# Side-chain swaps in a minibinder against a Balneolaceae response regulator

The target was a DNA-binding response regulator from Balneolaceae.

Target sequence: MLKIILVDDHQVFVQGLEALLSRSNDIEVMKTFNSGLDLMRFLADGDLPDVLFLDIEMGATNGVEVAENVLLQYPSVKVIMLSTYFSEDFVSRLMESGISGYLLKSTGFTELKDSIKKVAEGSFAFSPEVMEVIVGGYKDSSESKDSQKRDTISGQLTDREVELIKLIGEELTMKEIADKIFLSEHTVKTHRKNIMAKLDVKNTAGMIKKAFILGLIE

Starting binder sequence: MSFEKLIQMIRFFIEYAERKGLYNLARRLRALLQEVIEYDAQGGGDDDLATLFRMFRRLMYELKNPNQ

Co-folded model of the target and the binder:
Amino acid sequence: MLKIILVDDHQVFVQGLEALLSRSNDIEVMKTFNSGLDLMRFLADGDLPDVLFLDIEMGATNGVEVAENVLLQYPSVKVIMLSTYFSEDFVSRLMESGISGYLLKSTGFTELKDSIKKVAEGSFAFSPEVMEVIVGGYKDSSESKDSQKRDTISGQLTDREVELIKLIGEELTMKEIADKIFLSEHTVKTHRKNIMAKLDVKNTAGMIKKAFILGLIE
Amino acid sequence: MSFEKLIQMIRFFIEYAERKGLYNLARRLRALLQEVIEYDAQGGGDDDLATLFRMFRRLMYELKNPNQ
């Protein structure tokens, strides 16, 4: 028996969804709320759901902040956002907080039911529009040149440093690398130290592994 | 966020990448998964977890190839 809570201030929607879900033998709607405050008071009594459906817009209450608080205080609760809205900022914050899903209210009821079961088993449920944001579907070569991601680890590396990482991964000596890029061995070693510091690695093997993970090398 | 949750999330996106034919992304996500498992086994803290999640987000943005 999977226990769920619904939190949304659109009463007709909540009542319809509750009625549909209550027809399932393996799903119980424990409670419904129209405010984050009432939800948080209920959870504090220790009667936790398996899955929480949470709307973003509940009048004056920000559902993103409610979700973040639930995930921080009650990490066993699986949170699925169910809303008419999403934005890149909301998705980014919620992913970092550990949400289990983000579905648009246009999602059919059969899919909502399937999503509860998937999420309870440790999987995730995202509407296609949200998946495109998570996977970074807006990346453009012209925008990547502007590098709004300069605060990332790879964004702190120069093109010369990335070139050097590639050469180090080819099993060349420092002399061979230096000759290839027309620098002294001393200068190459200095660049290597700077790269290791930027990547927070202790040795060349660690540098190559992290560079592979970050997509800097093949 | 917890190490367990991040592990589950990376596994989910490995399966997604494989279904979409994004095999380079899947390969790099598998390497990241191994790093996360190792940090968890060594008792890694919140700063380690935040760094590993940032690496995950970078993989999802920069290695996506819609043409594969």
């Amino acid at each position: 028996m999977l226990k769920i809570i619904l939190v949304d201030d659109h009463q007709v929607f909540v009542q319809g969804l509750e009625a549909l879900l209550s027809r399932s033998n393996d799903i119980e709607v424990m409670k419904t709320f129209n405010s984050g405050l009432d939800l948080m008071r209920f959870l504090a009594d220790g009667d936790l759901p398996d899955v929480l459906f949470l709307d973003i817009e509940m009048g004056a209450t920000n559902g993103v902040e409610v979700a973040e608080n639930v995930l921080l205080q009650y990490p066993s609760v699986k949170v699925i956002m169910l809303s008419t809205y999403f934005s890149e900022d909301f998705v980014s914050r919620l992913m970092e907080s550990g949400i289990s899903g983000y579905l648009l209210k246009s999602t059919g009821f059969t899919e909502l039911k399937d999503s509860i079961k998937k999420v309870a088993e440790g999987s995730f449920a995202f509407s296609p529009e949200v998946m495109e944001v998570i996977v970074g579907g807006y990346k453009d070569s012209s925008e990547s040149k502007d590098s709004q991601k300069r605060d990332t680890i790879s964004g702190q590396l120069t093109d010369r440093e990335v070139e050097l990482i590639k050469l180090i991964g080819e099993e060349l000596t420092m002399k061979e690398i230096a000759d290839k890029i027309f620098l002294s061995e001393h200068t190459v070693k200095t660049h290597r130290k700077n790269i290791m510091a930027k990547l927070d690695v202790k040795n060349t093997a660690g540098m190559i592994k992290k560079a592979f993970i970050l997509g800097l090398i093949e | 966020m917890s190490f367990e949750k991040l592990i589950q999330m990376i596994r989910f996106f490995i399966e997604y990448a494989e279904r979409k034919g994004l095999y380079n992304l899947a390969r790099r996500l598998r390497a990241l998964l191994q790093e996360v498992i190792e940090y968890d086994a060594q008792g890694g803290g919140d700063d380690d977890l935040a760094t590993l999640f940032r690496m995950f987000r970078r993989l999802m943005y920069e290695l996506k190839n819609p043409n594969q």

All structures and outcomes reported here were predicted by computation, and none was verified by measurement.

1. The first round applied K5E and A31K to the starting design, the initial reference. Binder Lys5 had hydrogen-bonded to target Ser100 and the Gly98 backbone, beside Phe124 and Lys78, while binder Ala31 rested on target Phe212 and Ile213. As a result of the swaps, predicted affinity fell sharply. No reliable binding pose emerged. Lost hydrogen bonds at position 5 or crowding at position 31 could have been responsible.

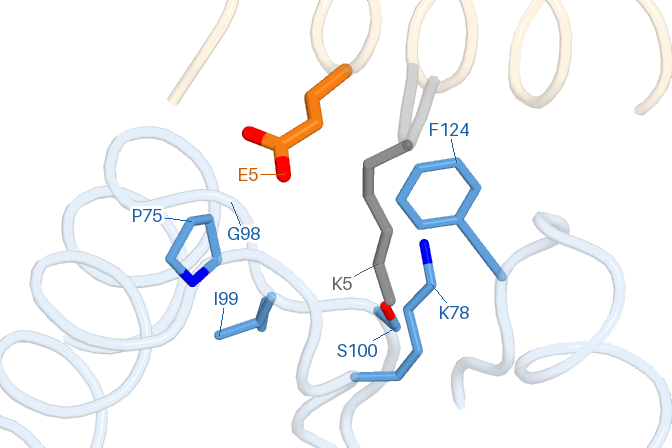
K5E, with the old side chain gray, the new one orange, and target residues including Lys78, Gly98, Ser100 and Phe124 blue. Throughout, dashed lines are the polar contacts of just the one model drawn; the text follows the consensus of the predictions, so the two can differ.

2. M9H replaced a methionine that lay against target Met95 and Phe124. The computed call was far worse than the reference. The binder could not be placed with confidence, probably because a polar, rigid histidine ring suited this nonpolar patch less well than flexible methionine.

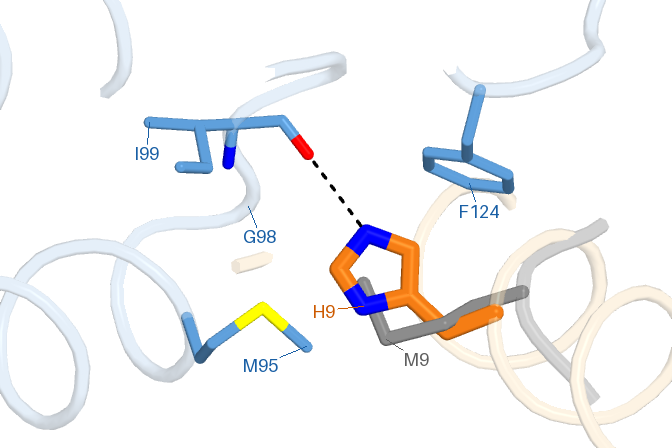
M9H beside target Met95 and Phe124.

3. R27H was paired with F53T. Binder Arg27 had touched target Phe212 and formed a salt bridge with Glu218, and binder Phe53 had covered target Met95 and Glu96. In this variant, modelled binding was weaker than in the reference. His27 made no lasting contact, and Thr53 kept only Glu96. The binder shifted toward target Tyr138 and Asp140, and its Arg28 also lost Phe212 and Glu218. Either swap might have caused the decline.

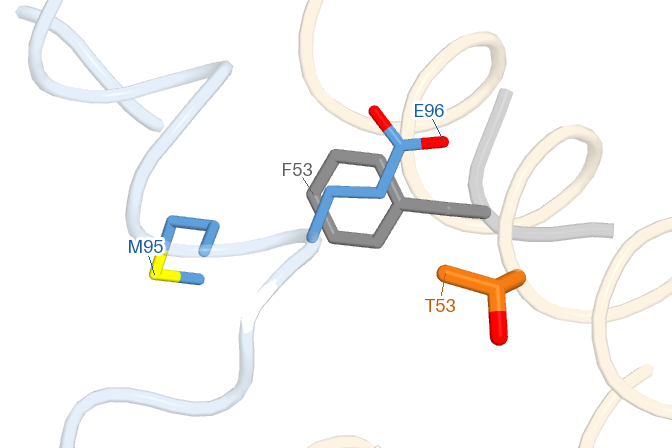
F53T beside target Met95 and Glu96.

4. E62D shortened an acidic side chain in binder helix 3 that had no persistent target contact. Its predicted effect on binding was essentially nothing, and it was not kept. Asp62 was equally unengaged, but the pose moved: binder Leu22 and Leu25 met target Tyr138, while binder Arg27 and Arg28 left target Phe212. This suggested that helix 2 had alternative placements of similar value.

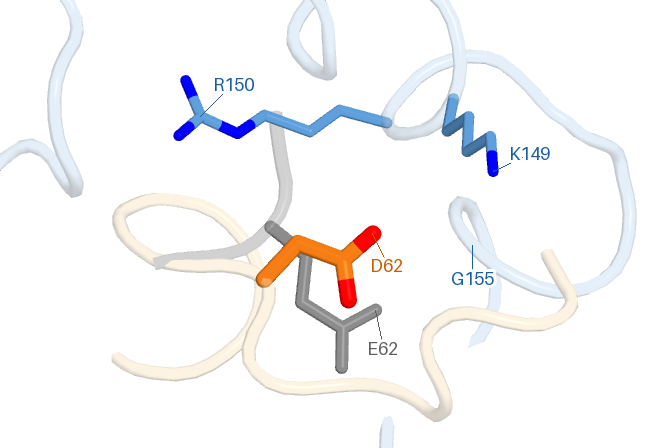
E62D near target Lys149, Arg150 and Gly155, with the old binder laid onto the new pose.

5. R28E and M55Q came next. Binder Arg28 had hydrogen-bonded to the backbone of target Phe212 and Ile217 and paired with Glu218, while binder Met55 leaned on target Lys210, Ile213 and Leu214. After these swaps, expected affinity held about level, and the reference stayed. Neither new residue engaged the target steadily. In the altered pose, binder Leu25 gained packing and a backbone hydrogen bond with target Tyr138, which may have offset the losses.

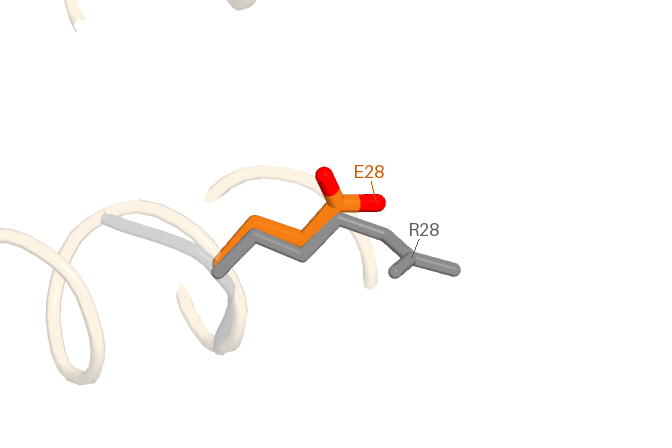
R28E, with the old binder laid onto the new pose and no target residue close enough to draw.

6. Y16Q and Y61L replaced two binder tyrosines. Tyr16 had sat against target Met131 and Val135, whereas Tyr61 only grazed target Glu88 and Val133. The prediction for the pair came out worse. Binder Gln16 retained only Met131, and Leu61 brushed target Glu88 and Ser92. The pose shifted, adding a salt bridge from binder Lys20 to target Glu132. Loss of aromatic cover over Val135 was a plausible cost, although neither swap was tested alone.

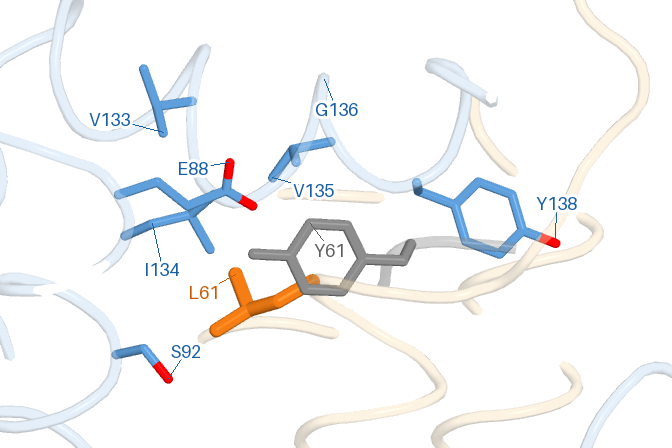
Y61L among target Glu88, Ser92 and Val133 to Gly136.

7. F12L was combined with F53W. Binder Phe12, in helix 1, had nestled among target Phe124, Phe126 and Met131, and Phe53, in helix 3, lay on target Met95 and Glu96. The variant's predicted binding was much weaker than that of the reference. No dependable complex was found. Leucine may have underfilled the aromatic patch, or tryptophan may have been too bulky for its site.

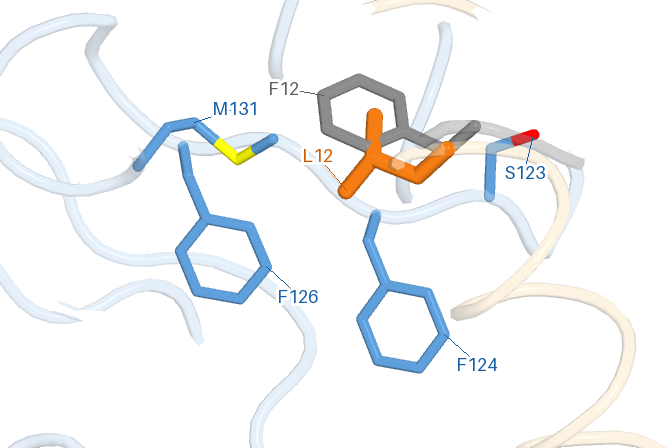
F12L beside target Phe124, Phe126 and Met131.

8. F12T and F53Y changed the same binder rings, which faced the target's Phe124 patch and Met95, respectively. Their modelled effect was to reduce binding greatly. The pose was too uncertain to assign contacts. Because tyrosine preserves a ring while threonine is small and polar, position 12 seemed the likelier cause, though it was not isolated.

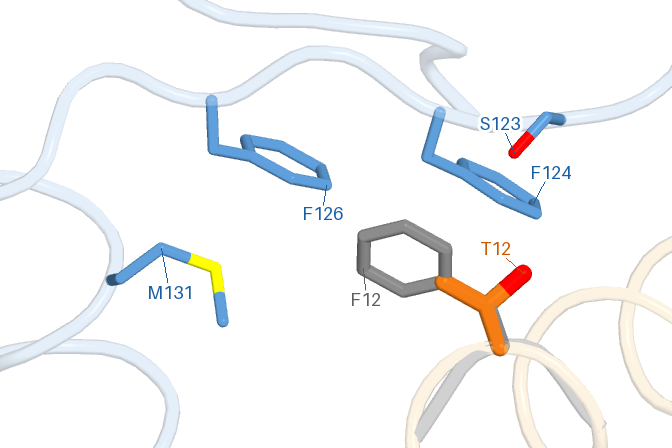
F12T near target Phe124, Phe126 and Met131, with the variant laid onto the earlier design's pose.

9. M1Q and L32K altered the binder's first residue, which touched target Glu96, and a helix 2 leucine that met target Ile213. As a result, computed affinity dropped steeply. The binder had no well-defined position on the target. A charge in place of Leu32 might have disturbed nonpolar packing at the interface or within the binder, but a role for M1Q could not be excluded.

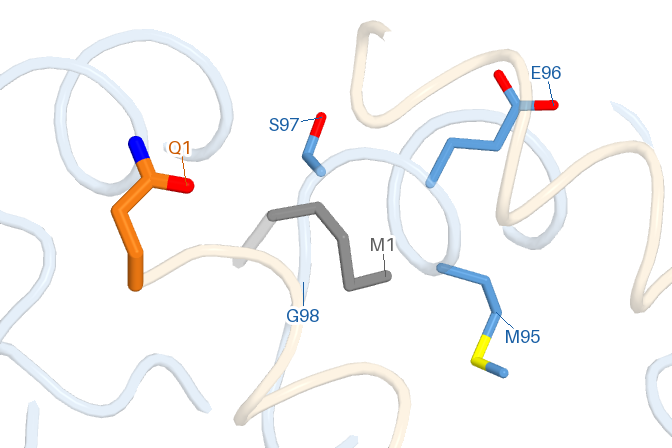
M1Q near target Met95 to Gly98, with the variant laid onto the earlier design's pose.

10. M55F put a ring where binder methionine had contacted target Lys210, Ile213 and Leu214. The modelled call was no real difference, and the swap was not adopted. Phe55 found no regular partner, and binder Arg27 and Arg28 left target Phe212 as the pose moved. Together with round 5, this implied that the Met55 contacts were dispensable.

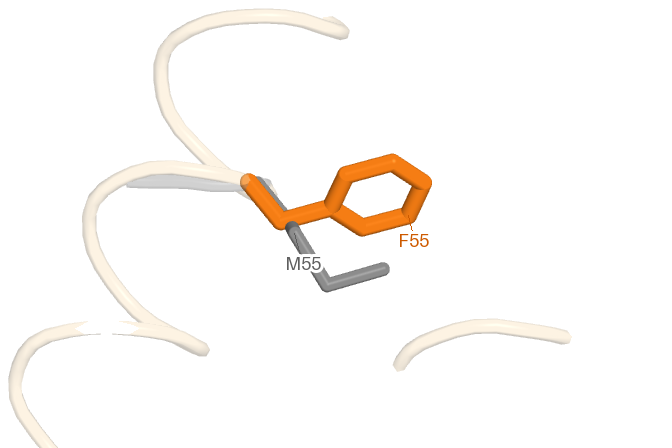
M55F, with the old binder laid onto the new pose and no target residue within drawing distance.

11. A50R lengthened a binder helix 3 residue that had no sustained contact with the target. In the A50R variant, predicted binding was stronger, and it became the reference. Arg50 made no sustained contact either, so the contacts did not explain the gain. Longer-range attraction to the nearby acidic target Glu96 was one possibility.

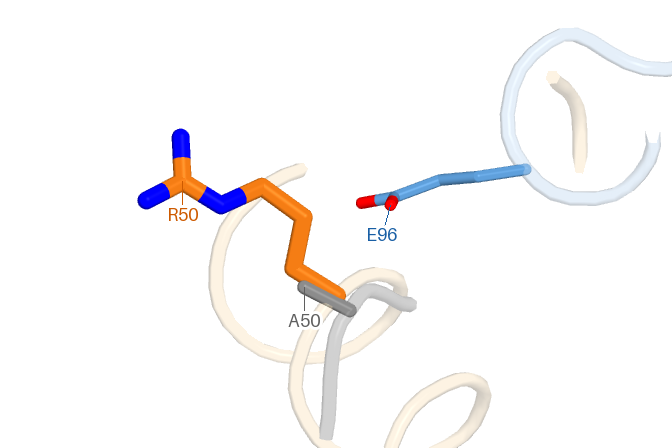
A50R near target Glu96.

12. F12V and Q68M were made on the new reference. Binder Phe12 had engaged target Phe124, Phe126 and Met131, while the binder's terminal Gln68 had no fixed partner. The expected effect was to reduce binding severely. No trustworthy pose remained. As in the earlier Phe12 variants, loss of the ring was the likely cause, with valine apparently too small despite being hydrophobic.

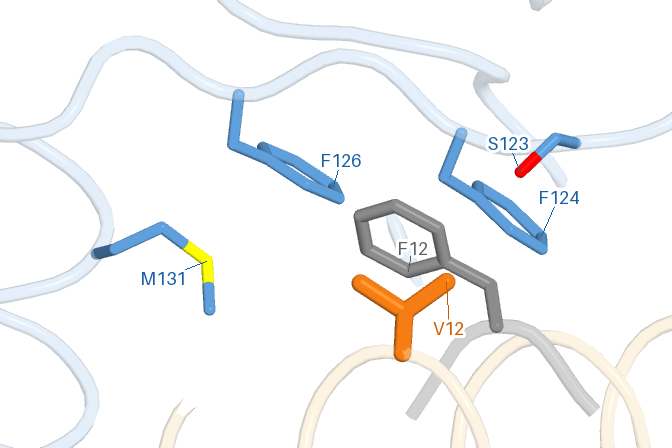
F12V beside target Phe124, Phe126 and Met131.

13. R28T removed the binder arginine that bonded to target Glu218 and the backbone of Phe212 and Ile217. With this swap, predicted affinity decreased. Thr28 only skimmed target Ala205 and Lys209, and binder Arg27 and Ala31 lost their packing on target Phe212, although binder Arg57 gained a hydrogen bond to the target Ile134 backbone. Since R28E had been tolerated alongside M55Q, the cost probably depended on how the binder resettled and not simply on losing arginine.

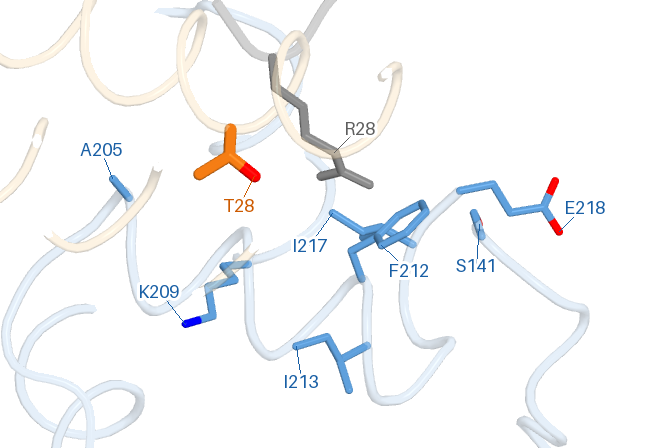
R28T with target Ala205, Lys209, Phe212, Ile217 and Glu218.

14. F13L was paired with L25E. Binder Phe13 had pressed against target Met95, Met131 and Ile134, and binder Leu25 had just reached target Val135. The computed verdict was far worse. In a shifted pose, Leu13 contacted Ile134 and Val135 but neither methionine, and Glu25 lay loosely by target Val135, Gly137 and Tyr138. Both reduced coverage of the methionines and a charge beside a nonpolar surface could have contributed.

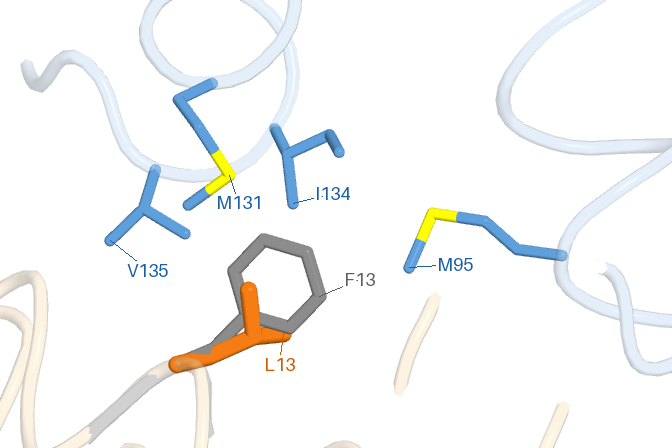
F13L with target Met95, Met131, Ile134 and Val135, the old binder laid onto the new pose.

15. D46P and Y61R both fell in binder helix 3. Asp46 had no stable target contact, and Tyr61 lightly touched the target from Val133 to Gly136. This variant was modelled to bind more strongly than the reference and replaced it. Pro46 remained unengaged, whereas Arg61 packed against target Glu88 and formed a salt bridge with it. Binder Arg57 gained a hydrogen bond to the target Ile134 backbone, and binder Arg28 lost its bridge to target Glu218. The new charge pair was the most direct explanation, although proline might also have helped.

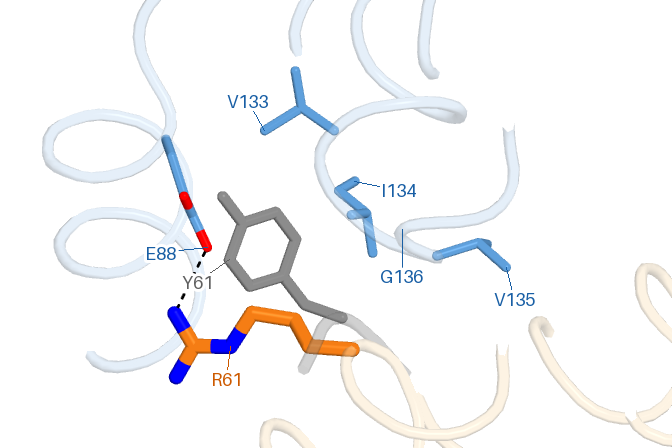
Y61R with target Glu88 and Val133 to Gly136.

16. F12S and F53V shrank the binder side chains that covered target Phe124, Phe126 and Met131 at one site and Met95 and Glu96 at the other. Their predicted effect was to weaken binding drastically. No convincing arrangement of the complex resulted. The improvements in helix 3 apparently could not make up for losing both aromatic rings.

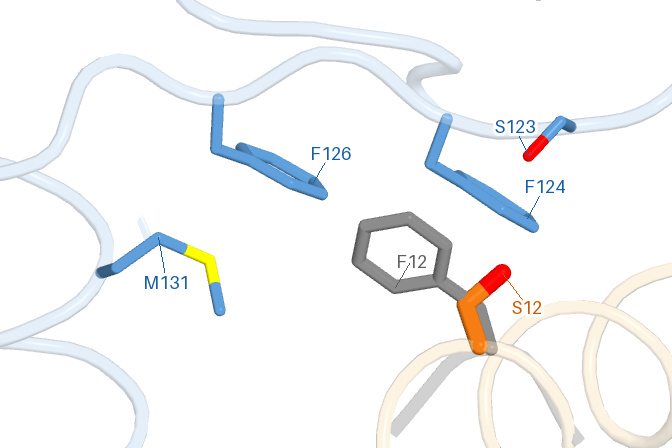
F12S near target Phe124, Phe126 and Met131, with the variant laid onto the earlier design's pose.

17. M60L and L63G lay around the end of binder helix 3. Met60 had rested on target Val135, while Leu63, in the following loop, had no consistent contact in this reference. As a result of the swaps, modelled affinity increased, and both were carried forward. Leu60 packed against target Ile134 and made a backbone-to-backbone hydrogen bond with Gly136. Gly63 stayed unengaged, but the pose shifted and binder Lys64 formed a salt bridge with target Glu132. The gain may have reflected leucine's shape, a more flexible loop, or both.

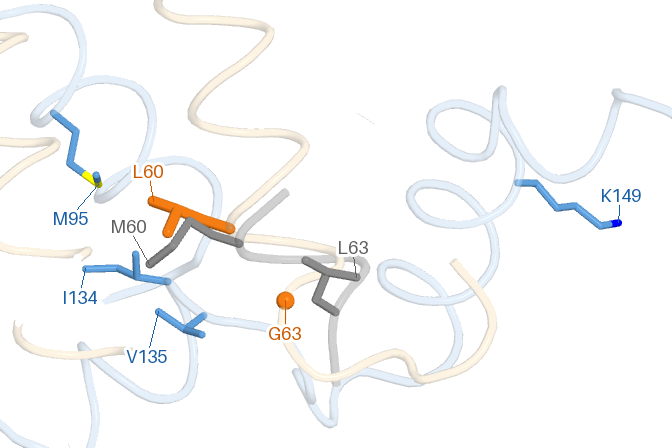
M60L and L63G with target Met95, Ile134, Val135 and Lys149.

18. Q8R added a charge to binder helix 1, where glutamine had lain against target Phe124. The predicted call was no appreciable difference, and the reference was retained. Arg8 kept that contact, binder Lys64 gained one with target Val135, and binder Lys5 was no longer close to target Lys78. The nonpolar stem of either side chain probably served equally well against the ring.

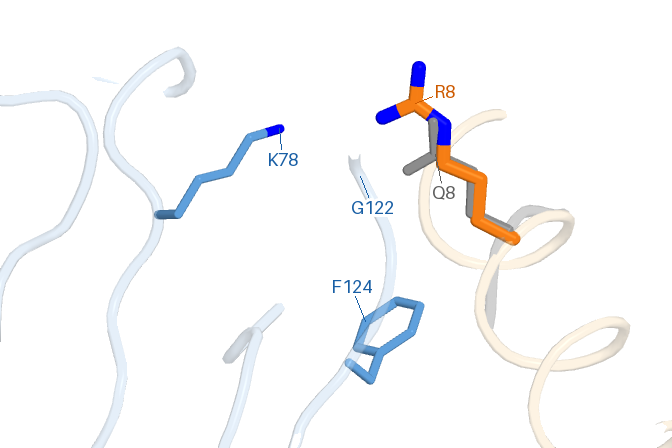
Q8R with target Lys78, Gly122 and Phe124.

The best design came from round 17 and carried D46P, A50R, M60L, Y61R and L63G. It was predicted to bind far better than the starting design, with a confidently modelled interface.

Final binder sequence: MSFEKLIQMIRFFIEYAERKGLYNLARRLRALLQEVIEYDAQGGGPDDLRTLFRMFRRLLREGKNPNQ

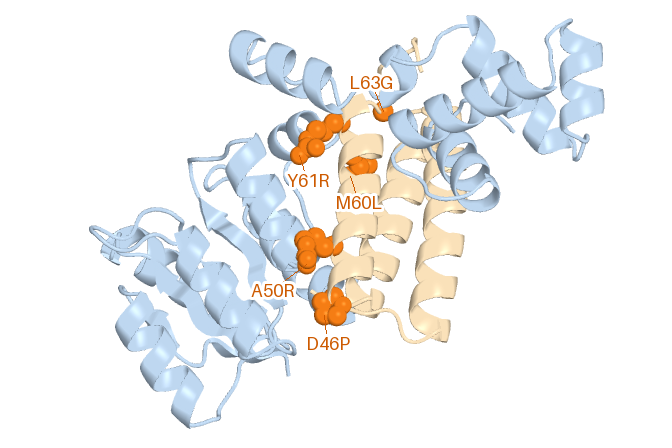
The final complex, with the target pale blue, the binder pale orange and the side chains that differ from the start as orange spheres.

The predictions favored a nonpolar face on binder helix 1, with Met9, Phe12, Phe13 and Tyr16 covering target Met95, Phe124, Phe126, Met131, Ile134 and Val135. Binder Phe53 extended that cover from helix 3, and binder Lys5 supplied hydrogen bonds to target Gly98 and Ser100. Every variant lacking Phe12 fared far worse, although each also carried another swap.

Around this core, the models favored positive side chains facing target acids: binder Arg57 and Arg61 at Glu88, and binder Lys64 at Glu132. They also preferred arginine at binder position 50 and, as a pair, leucine at 60 with glycine at 63. Binder positions 8, 55 and 62 tolerated the swaps tried. The predictions argued against histidine at position 9, threonine at 28, and smaller or more polar replacements for the core aromatic residues. Less certainly, because those swaps came in pairs, they also disfavored reversing the charge at binder position 5 or introducing one at 25, 31 or 32.